Engineer: The target is the terminase small subunit from an unclassified Schitoviridae phage: MSEVITEPTRIEQMERSLENAKQAALDLQAFERLMANRDFRDIVLNKFMVTECARYAQQSGNVMLTEQQRADALCMAQAAGHLKSFLHVYSTQLATKAGSVEGLETDLEQMRQEESEEQEG

The starting antibody Fv, numbered sequentially along each chain, is: VH: QVQLVQSGAEVKKPGASVKVSCKASGYTLTNLFVHWVRQAPGQRLEWMGWISPYSRSIRYSQKFQDRVTITRDTSTTTAYMELSSLRSEDTAVYYCALIRQFFFFPQISIWGQGTMVTVSS VL: DIVMTQSPDSLAVSLGERATINCKSSQSLSDSDGVYTLLAWYQQKPGQPPNLLIYWVSTRASGVPDRFSGSGSGTDFTLTISSLQAEDVAVYYCHQYDYDPHTFGGGTKVEIK

This is the structural model for those sequences.
Amino acid sequence: MSEVITEPTRIEQMERSLENAKQAALDLQAFERLMANRDFRDIVLNKFMVTECARYAQQSGNVMLTEQQRADALCMAQAAGHLKSFLHVYSTQLATKAGSVEGLETDLEQMRQEESEEQEG
Amino acid sequence: QVQLVQSGAEVKKPGASVKVSCKASGYTLTNLFVHWVRQAPGQRLEWMGWISPYSRSIRYSQKFQDRVTITRDTSTTTAYMELSSLRSEDTAVYYCALIRQFFFFPQISIWGQGTMVTVSS
Amino acid sequence: DIVMTQSPDSLAVSLGERATINCKSSQSLSDSDGVYTLLAWYQQKPGQPPNLLIYWVSTRASGVPDRFSGSGSGTDFTLTISSLQAEDVAVYYCHQYDYDPHTFGGGTKVEIK
């Protein structure tokens, strides 16, 4: 049993890539607004990632706690680092995709011109 | 290593406009915004605005909002600042700078060499 | 606008001695715990663009010597050069980059006595 697989044309593939790059630019604008939001900065980027991270790190070595409580504290401290890494990687990925918009627009315009010339000839 | 190279010095008459270019060379850092800052002779630095080179978000200082336009070239790593309706008090060195916008990352601040703009009758 | 007021306007210090530069903001920078207080210090030598020394009040930028340190909170901030060197002759600016418009202090010129 086989399914018919319809492959997109070169132009359709480029159009999809351009649409994805444009969406990445919009997502980057939303990300920049989130990073500028004061409640997010105060609660997540300051309180959780720095103040609470330090408190949890200290608790992970507290001999008065159970082994499970110390392990849970360590996980909470490490979550701050993981979130920071995610924010960095995500913003970098969005910027890279968004940066390709102008090049893709140029390439697409050239492909369409070439296809039109071939059809006339 | 990222470097910023600005266009050369300009002499303008009152009422004219000036457009200063700022080209980044080297690899592109994704979370750096292009800021424009000026410094009149013997005076403090004065922030004019920034542009996000990938998302194209723009922010202007309210003082300059009516006269300044910050843009980027869609095909290059070049940003522009245009100041219109020039007056003698606009005589200053105009700097572009790449500054990390997201405050929870270690700060980077990379400045162009500056562009002297002299406004005289 | 947040006004950044520096003192003194100029300062003459003997080589190897401590230089202290003060900066006061017209309103408190950063709200709560102040861990990310967006206050920076820049050094500017004649004919050169500014060079970042300190951000987050007290964190030295890459390549900045140990003799530079920053401190402060709320509205009062200080840049200290623990042992002044000849190459430290410059104008120093404090800078807040939290509120629009970002604003700079009036500068403090540091000279060798």

Analyst: Every structure and outcome here is predicted, and none is measured.

Engineer: What happens with heavy-chain serine 57 to histidine and phenylalanine 104 to glutamine?

Analyst: Ser57 hydrogen-bonds to target Glu32, and Phe104 lies against target Met35, Leu45, Lys84 and Leu87. The variant is strongly disfavored by the calculation, with no reliable pose. Glutamine probably suits that largely hydrophobic patch poorly, though histidine may contribute.

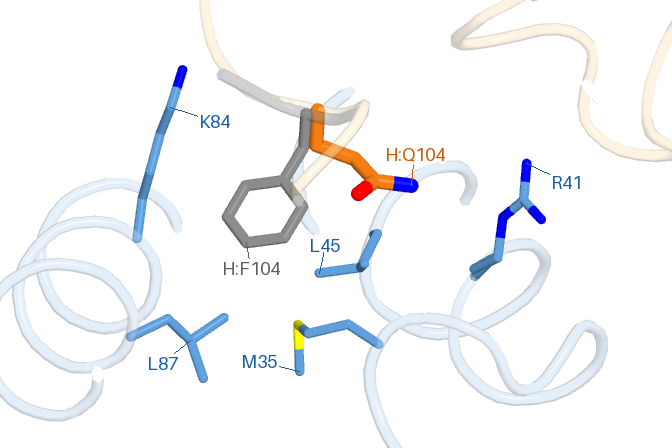
Heavy-chain phenylalanine 104 (gray) to glutamine (orange), overlaid on the parent's pose, with target Met35, Leu45 and Leu87 in blue. Dashes in these pictures mark polar contacts in a single prediction; a bond that most other predictions lack is treated as absent in the text.

Engineer: And heavy-chain phenylalanine 33 to tryptophan, serine 52 to threonine and phenylalanine 103 to methionine?

Analyst: Phe33 touches target Glu32, Ser52 hydrogen-bonds to it, and Phe103 meets target Arg41 and Leu45. This ranks far worse. Crowding around Glu32 is possible, but the placement is too uncertain to tell.

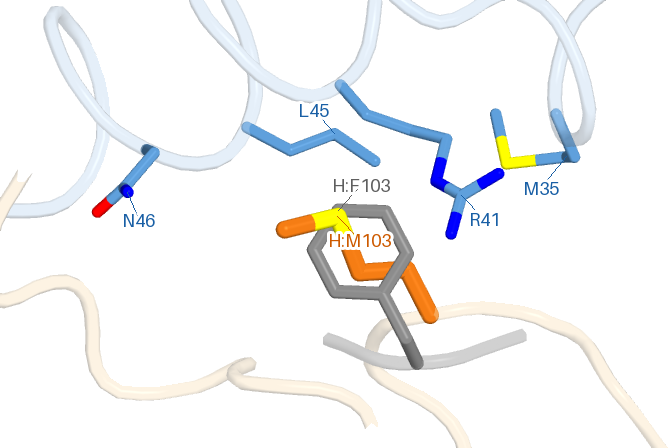
Heavy-chain phenylalanine 103 to methionine, near target Arg41 and Leu45.

Engineer: What about heavy-chain asparagine 31 to serine, with light-chain valine 35 to isoleucine and tyrosine 99 to isoleucine?

Analyst: Asn31 grazes target His88, while Val35 and Tyr99 rest on target Val50 and Arg38, respectively. The predicted effect is negative, and no dependable structure explains why.

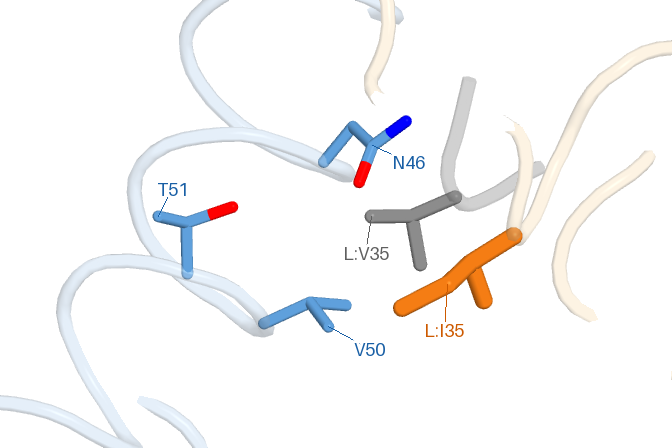
Light-chain valine 35 to isoleucine, beside target Asn46 and Val50.

Engineer: How do heavy-chain threonine 30 to valine and phenylalanine 102 to tyrosine fare?

Analyst: Thr30 touches target Ala95; Phe102 contacts target Phe31, Glu32, Met35 and Ser91. The pair is predicted to be beneficial and becomes the parent, the base for later substitutions. Val30 adds target Thr92, while Tyr102 keeps the old contacts except Glu32. Valine's extra nonpolar packing may help, but neither substitution is isolated.

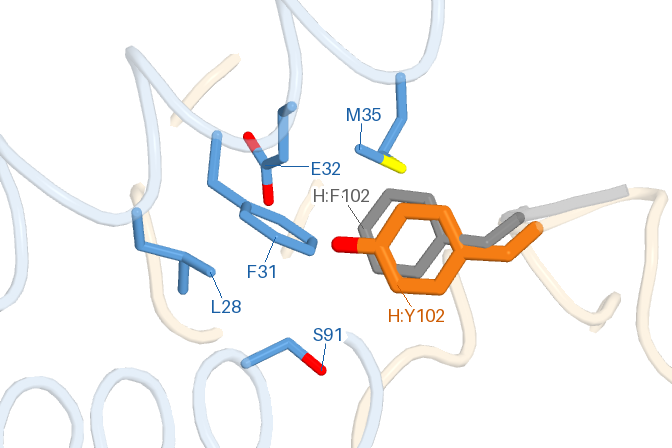
Heavy-chain phenylalanine 102 to tyrosine, among target Phe31, Met35 and Ser91.

Engineer: And light-chain glycine 34 to serine?

Analyst: Gly34 only brushes target Asn46. The substitution is predicted to be neutral, so the parent stays. Serine hydrogen-bonds to Asn46, perhaps only repaying the cost of displacing water.

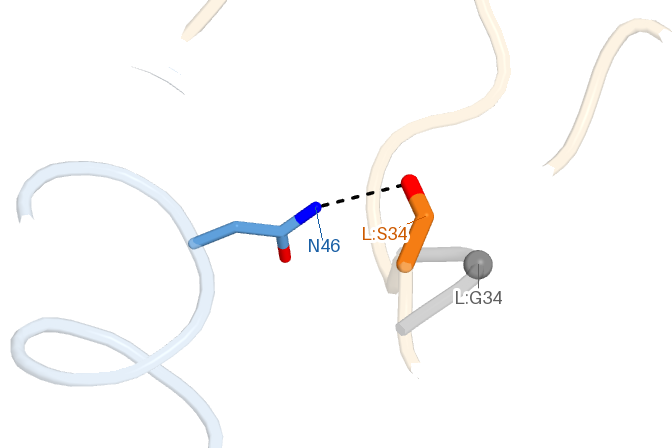
Light-chain glycine 34 to serine, beside target Asn46.

Engineer: What of heavy-chain serine 57 to aspartate and phenylalanine 104 to tryptophan, plus light-chain aspartate 33 to proline?

Analyst: Ser57 bonds to target Glu32, Phe104 meets target Met35, Leu45 and Lys84, and Asp33 skims target Asn46 and Lys47. The result is computed to be highly unfavorable, without a trustworthy pose. Aspartate could repel Glu32, tryptophan could be too large, and proline could distort its loop.

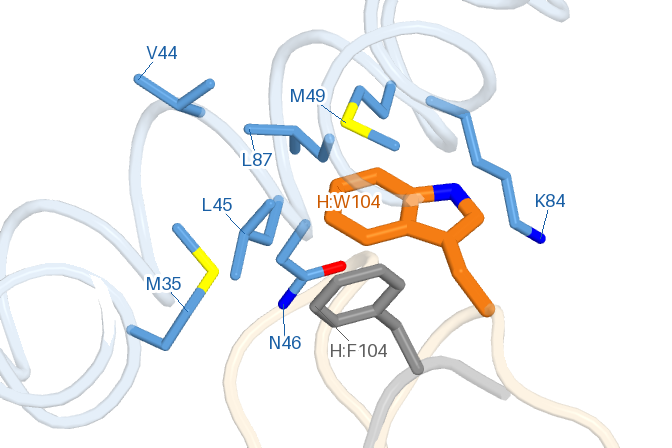
Heavy-chain phenylalanine 104 to tryptophan, overlaid on the parent's pose near target Met35, Leu45 and Lys84.

Engineer: Next, heavy-chain tyrosine 102 to arginine and phenylalanine 104 to tyrosine, with light-chain tyrosine 36 to valine?

Analyst: Tyr102 and Phe104 cover the patch around target Met35, and Tyr36 touches target Val50. The variant ranks far worse and cannot be placed reliably. Burying a charge and a hydroxyl on that patch is plausibly costly.

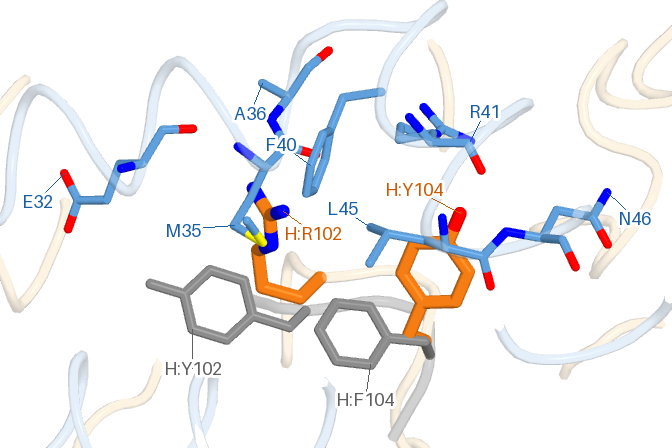
Heavy-chain tyrosine 102 to arginine and phenylalanine 104 to tyrosine, overlaid on the parent's pose near target Glu32, Met35 and Leu45.

Engineer: And heavy-chain valine 34 to phenylalanine, serine 52 to asparagine and phenylalanine 105 to leucine?

Analyst: Val34 has no stable target contact, Ser52 bonds to target Glu32, and Phe105 meets target Lys84 and His88. The calculation favors this variant, and all three carry forward. Asn52 both bonds to and packs against Glu32, Leu105 retains His88, and Phe34 still makes no lasting contact. Nearby, heavy-chain Phe104 gains target Leu87 and light-chain Tyr36 gains target Leu45, suggesting a closer overall fit.

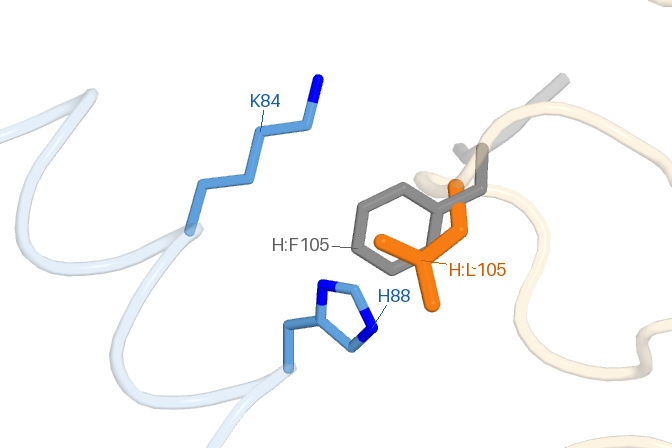
Heavy-chain phenylalanine 105 to leucine, by target Lys84 and His88.

Engineer: What does heavy-chain phenylalanine 103 to proline do?

Analyst: Phe103, in CDR-H3, leans on target Arg41 and Leu45. The predicted effect is positive, and proline joins the parent. It keeps both contacts and adds target Met35, while neighboring Phe104 reaches target His88. Proline restricts the backbone, which may hold the loop in a suitable shape.

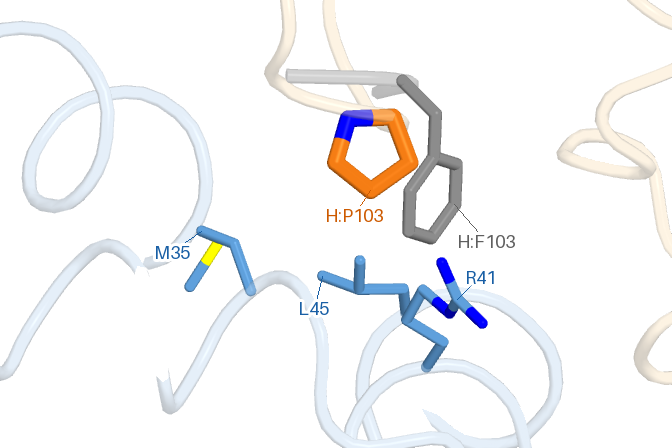
Heavy-chain phenylalanine 103 to proline, with target Met35, Arg41 and Leu45.

Engineer: How about heavy-chain valine 30 to threonine, arginine 56 to histidine and phenylalanine 104 to methionine?

Analyst: Val30 touches target Thr92 and Ala95. Arg56 forms a salt bridge with target Glu102 and bonds to the target's Ala98 backbone, and Phe104 spans the hydrophobic patch. This is predicted to be deleterious. Thr30 loses Thr92, His56 hardly reaches Glu102, and Met104 gives up target Lys84 and His88. Any of these losses could matter.

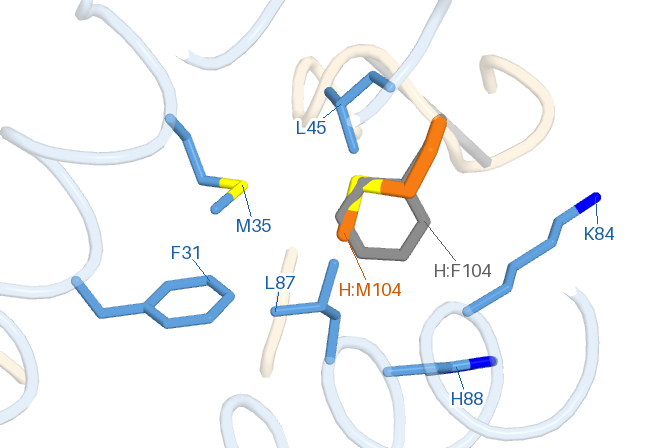
Heavy-chain phenylalanine 104 to methionine, among target Met35, Leu45, Lys84 and His88.

Engineer: And light-chain glycine 34 to serine together with tyrosine 99 to glutamate?

Analyst: Gly34 grazes target Asn46, and Tyr99 lies against target Arg38. The pair ranks better and is kept. Ser34 packs against Asn46, Glu99 has no persistent contact, and light-chain Tyr36 and Leu38 gain target Lys84 and Arg41, respectively. Serine alone is neutral in an earlier parent, so glutamate's charge near the target's arginines may contribute.

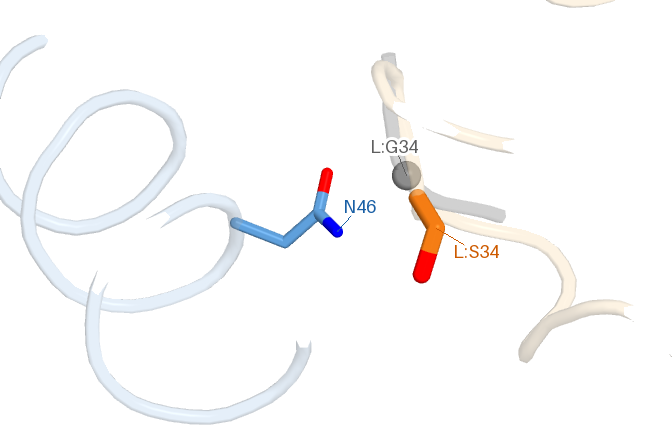
Light-chain glycine 34 to serine, next to target Asn46.

Engineer: What about light-chain serine 28 to valine and serine 34 to aspartate?

Analyst: Ser28 makes a backbone hydrogen bond to target Arg38, and Ser34 touches target Asn46. The ranking is about unchanged, and neither is adopted. Val28 keeps the bond, which needs no particular side chain. Asp34 still touches Asn46 but approaches the like charge of target Asp42, with no evident net cost.

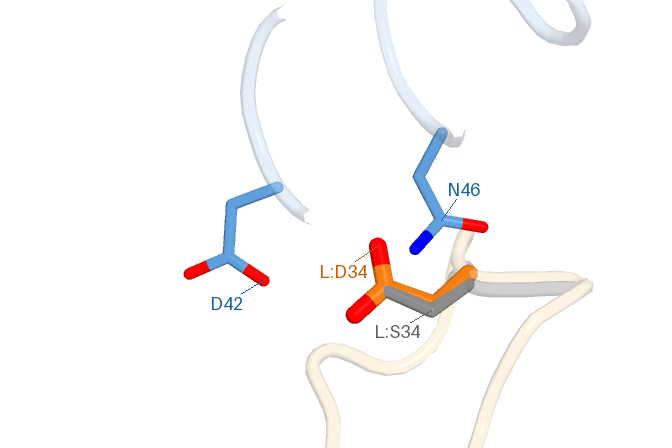
Light-chain serine 34 to aspartate, near target Asp42 and Asn46.

Engineer: And heavy-chain asparagine 52 to histidine and tyrosine 102 to isoleucine, with light-chain aspartate 98 to tyrosine?

Analyst: Asn52 bonds to target Glu32, Tyr102 contacts target Phe31 and Met35, and Asp98 forms salt bridges with target Arg38 and Arg41. The predicted effect is strongly negative, with no credible pose. Removing the charge that pairs with those arginines is one likely cause.

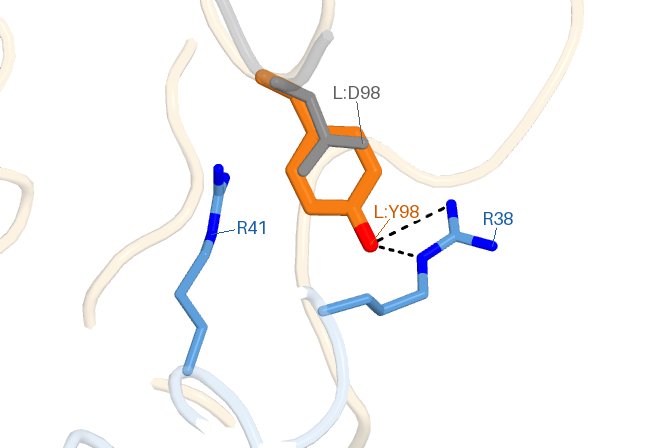
Light-chain aspartate 98 to tyrosine, beside target Arg38 and Arg41.

Engineer: How does heavy-chain serine 55 to phenylalanine fare?

Analyst: Ser55, in CDR-H2, touches target Leu28 and hydrogen-bonds to target Glu32 and, through the backbone, Gln29. The calculation strongly disfavors the substitution. Phe55 rests on target Ala25 and Gln29 without those bonds, and neighboring Arg56 loses target Ala98 and Val101. The site apparently needs a small polar residue.

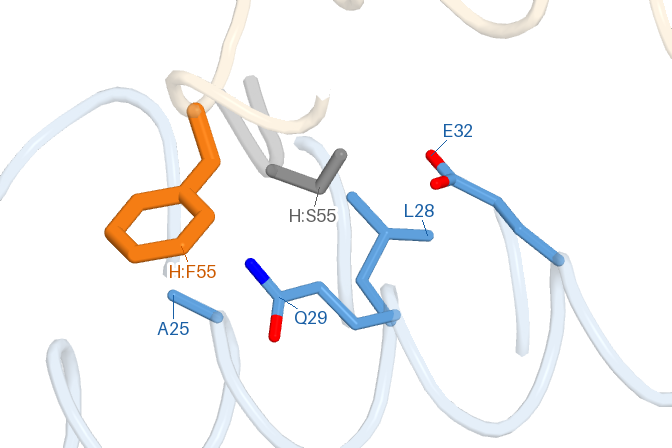
Heavy-chain serine 55 to phenylalanine, with target Ala25, Gln29 and Glu32.

Engineer: What of heavy-chain tyrosine 54 to asparagine, serine 55 to proline and tyrosine 102 to methionine?

Analyst: Tyr54 touches target Ala95, Ser55 bonds to target Gln29 and Glu32, and Tyr102 meets target Phe31 and Met35. This is predicted to be severely deleterious, leaving the pose uncertain. Proline lacks serine's hydroxyl and backbone NH, which may be part of the reason.

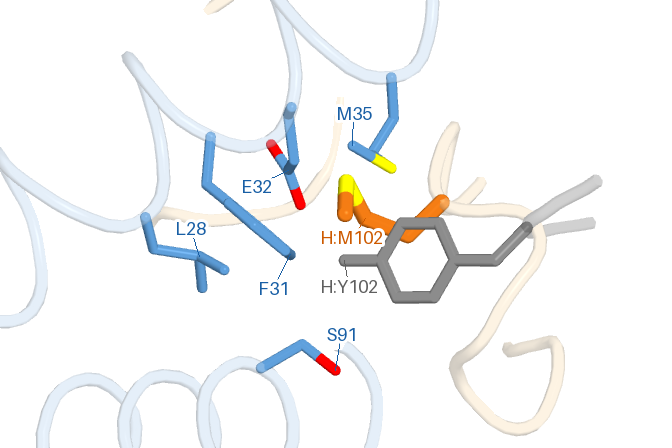
Heavy-chain tyrosine 102 to methionine, near target Phe31 and Met35.

Engineer: And heavy-chain tyrosine 54 to isoleucine with light-chain tyrosine 36 to valine?

Analyst: Tyr54 sits on target Ala95; Tyr36 contacts target Leu45, Asn46 and Val50 and bonds to target Lys84. The pair is computed to be unfavorable. Ile54 adds target Leu28 and Ala98, but Val36 retains only Asn46, and heavy-chain Arg56 loses target Ala98 and Val101. Those losses probably outweigh the gain.

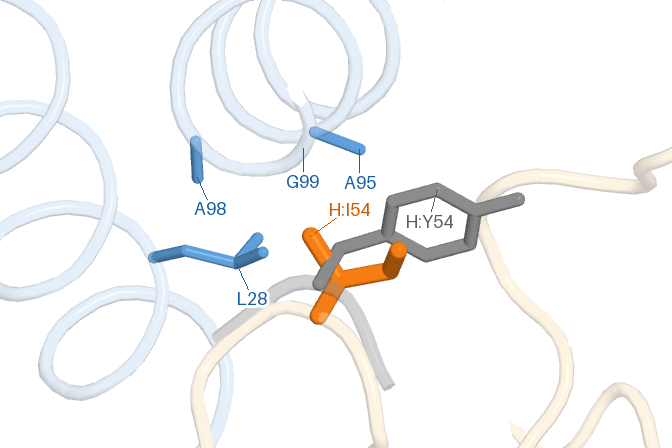
Heavy-chain tyrosine 54 to isoleucine, among target Leu28, Ala95 and Ala98.

Engineer: What about heavy-chain tyrosine 54 to methionine with light-chain leucine 29 to tyrosine?

Analyst: Tyr54 touches target Ala95, and Leu29 makes a backbone bond to target Arg38. The predicted effect is neutral, so the parent stands. Both contacts survive. Light-chain Glu99 gains a salt bridge to Arg38 while light-chain Tyr36 loses its bond to target Lys84, possibly an even trade.

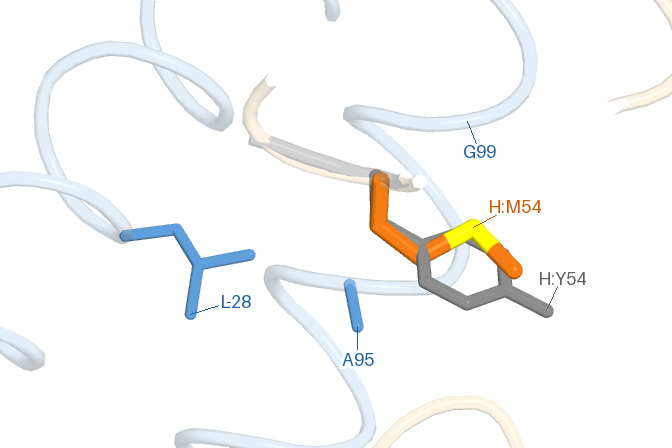
Heavy-chain tyrosine 54 to methionine, by target Leu28, Ala95 and Gly99.

Engineer: Which design is best overall?

Analyst: The one carrying heavy-chain Val30, Phe34, Asn52, Tyr102, Pro103 and Leu105, with light-chain Ser34 and Glu99. It ranks far better than the start, with a confidently predicted interface. Its sequence is: VH: QVQLVQSGAEVKKPGASVKVSCKASGYTLVNLFFHWVRQAPGQRLEWMGWINPYSRSIRYSQKFQDRVTITRDTSTTTAYMELSSLRSEDTAVYYCALIRQYPFLPQISIWGQGTMVTVSS VL: DIVMTQSPDSLAVSLGERATINCKSSQSLSDSDSVYTLLAWYQQKPGQPPNLLIYWVSTRASGVPDRFSGSGSGTDFTLTISSLQAEDVAVYYCHQYDEDPHTFGGGTKVEIK

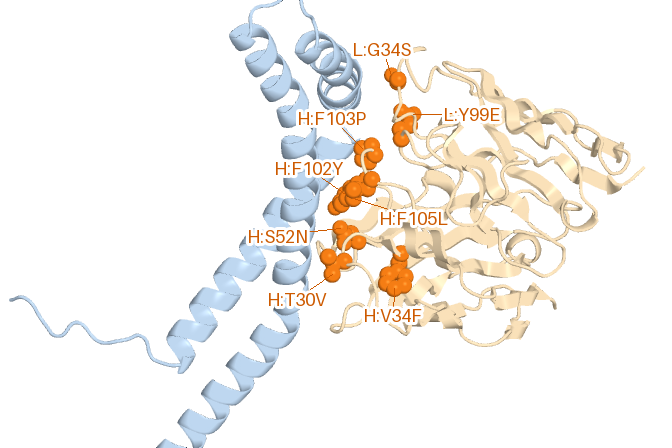
The final complex, with the target pale blue, the binder pale orange and substituted side chains as orange spheres.

Engineer: What does this target want from a binder?

Analyst: The predictions favor a hydrophobic CDR-H3 against the target's helices around Phe31, Met35, Leu45 and His88, with an aromatic ring at heavy-chain 102, proline at 103 and phenylalanine at 104. Around that core, they favor compact hydrogen-bond donors at heavy-chain 52, 55 and 57 for target Glu32, heavy-chain Arg56 for target Glu102, light-chain Asp98 for target Arg38 and Arg41, and light-chain Tyr36 across target Leu45 and Val50.

The clearest thing to avoid is bulk at heavy-chain 55. Every variant replacing heavy-chain Phe104, Arg56 or Ser57, or light-chain Tyr36 or Asp98, is also disfavored, though always alongside other substitutions.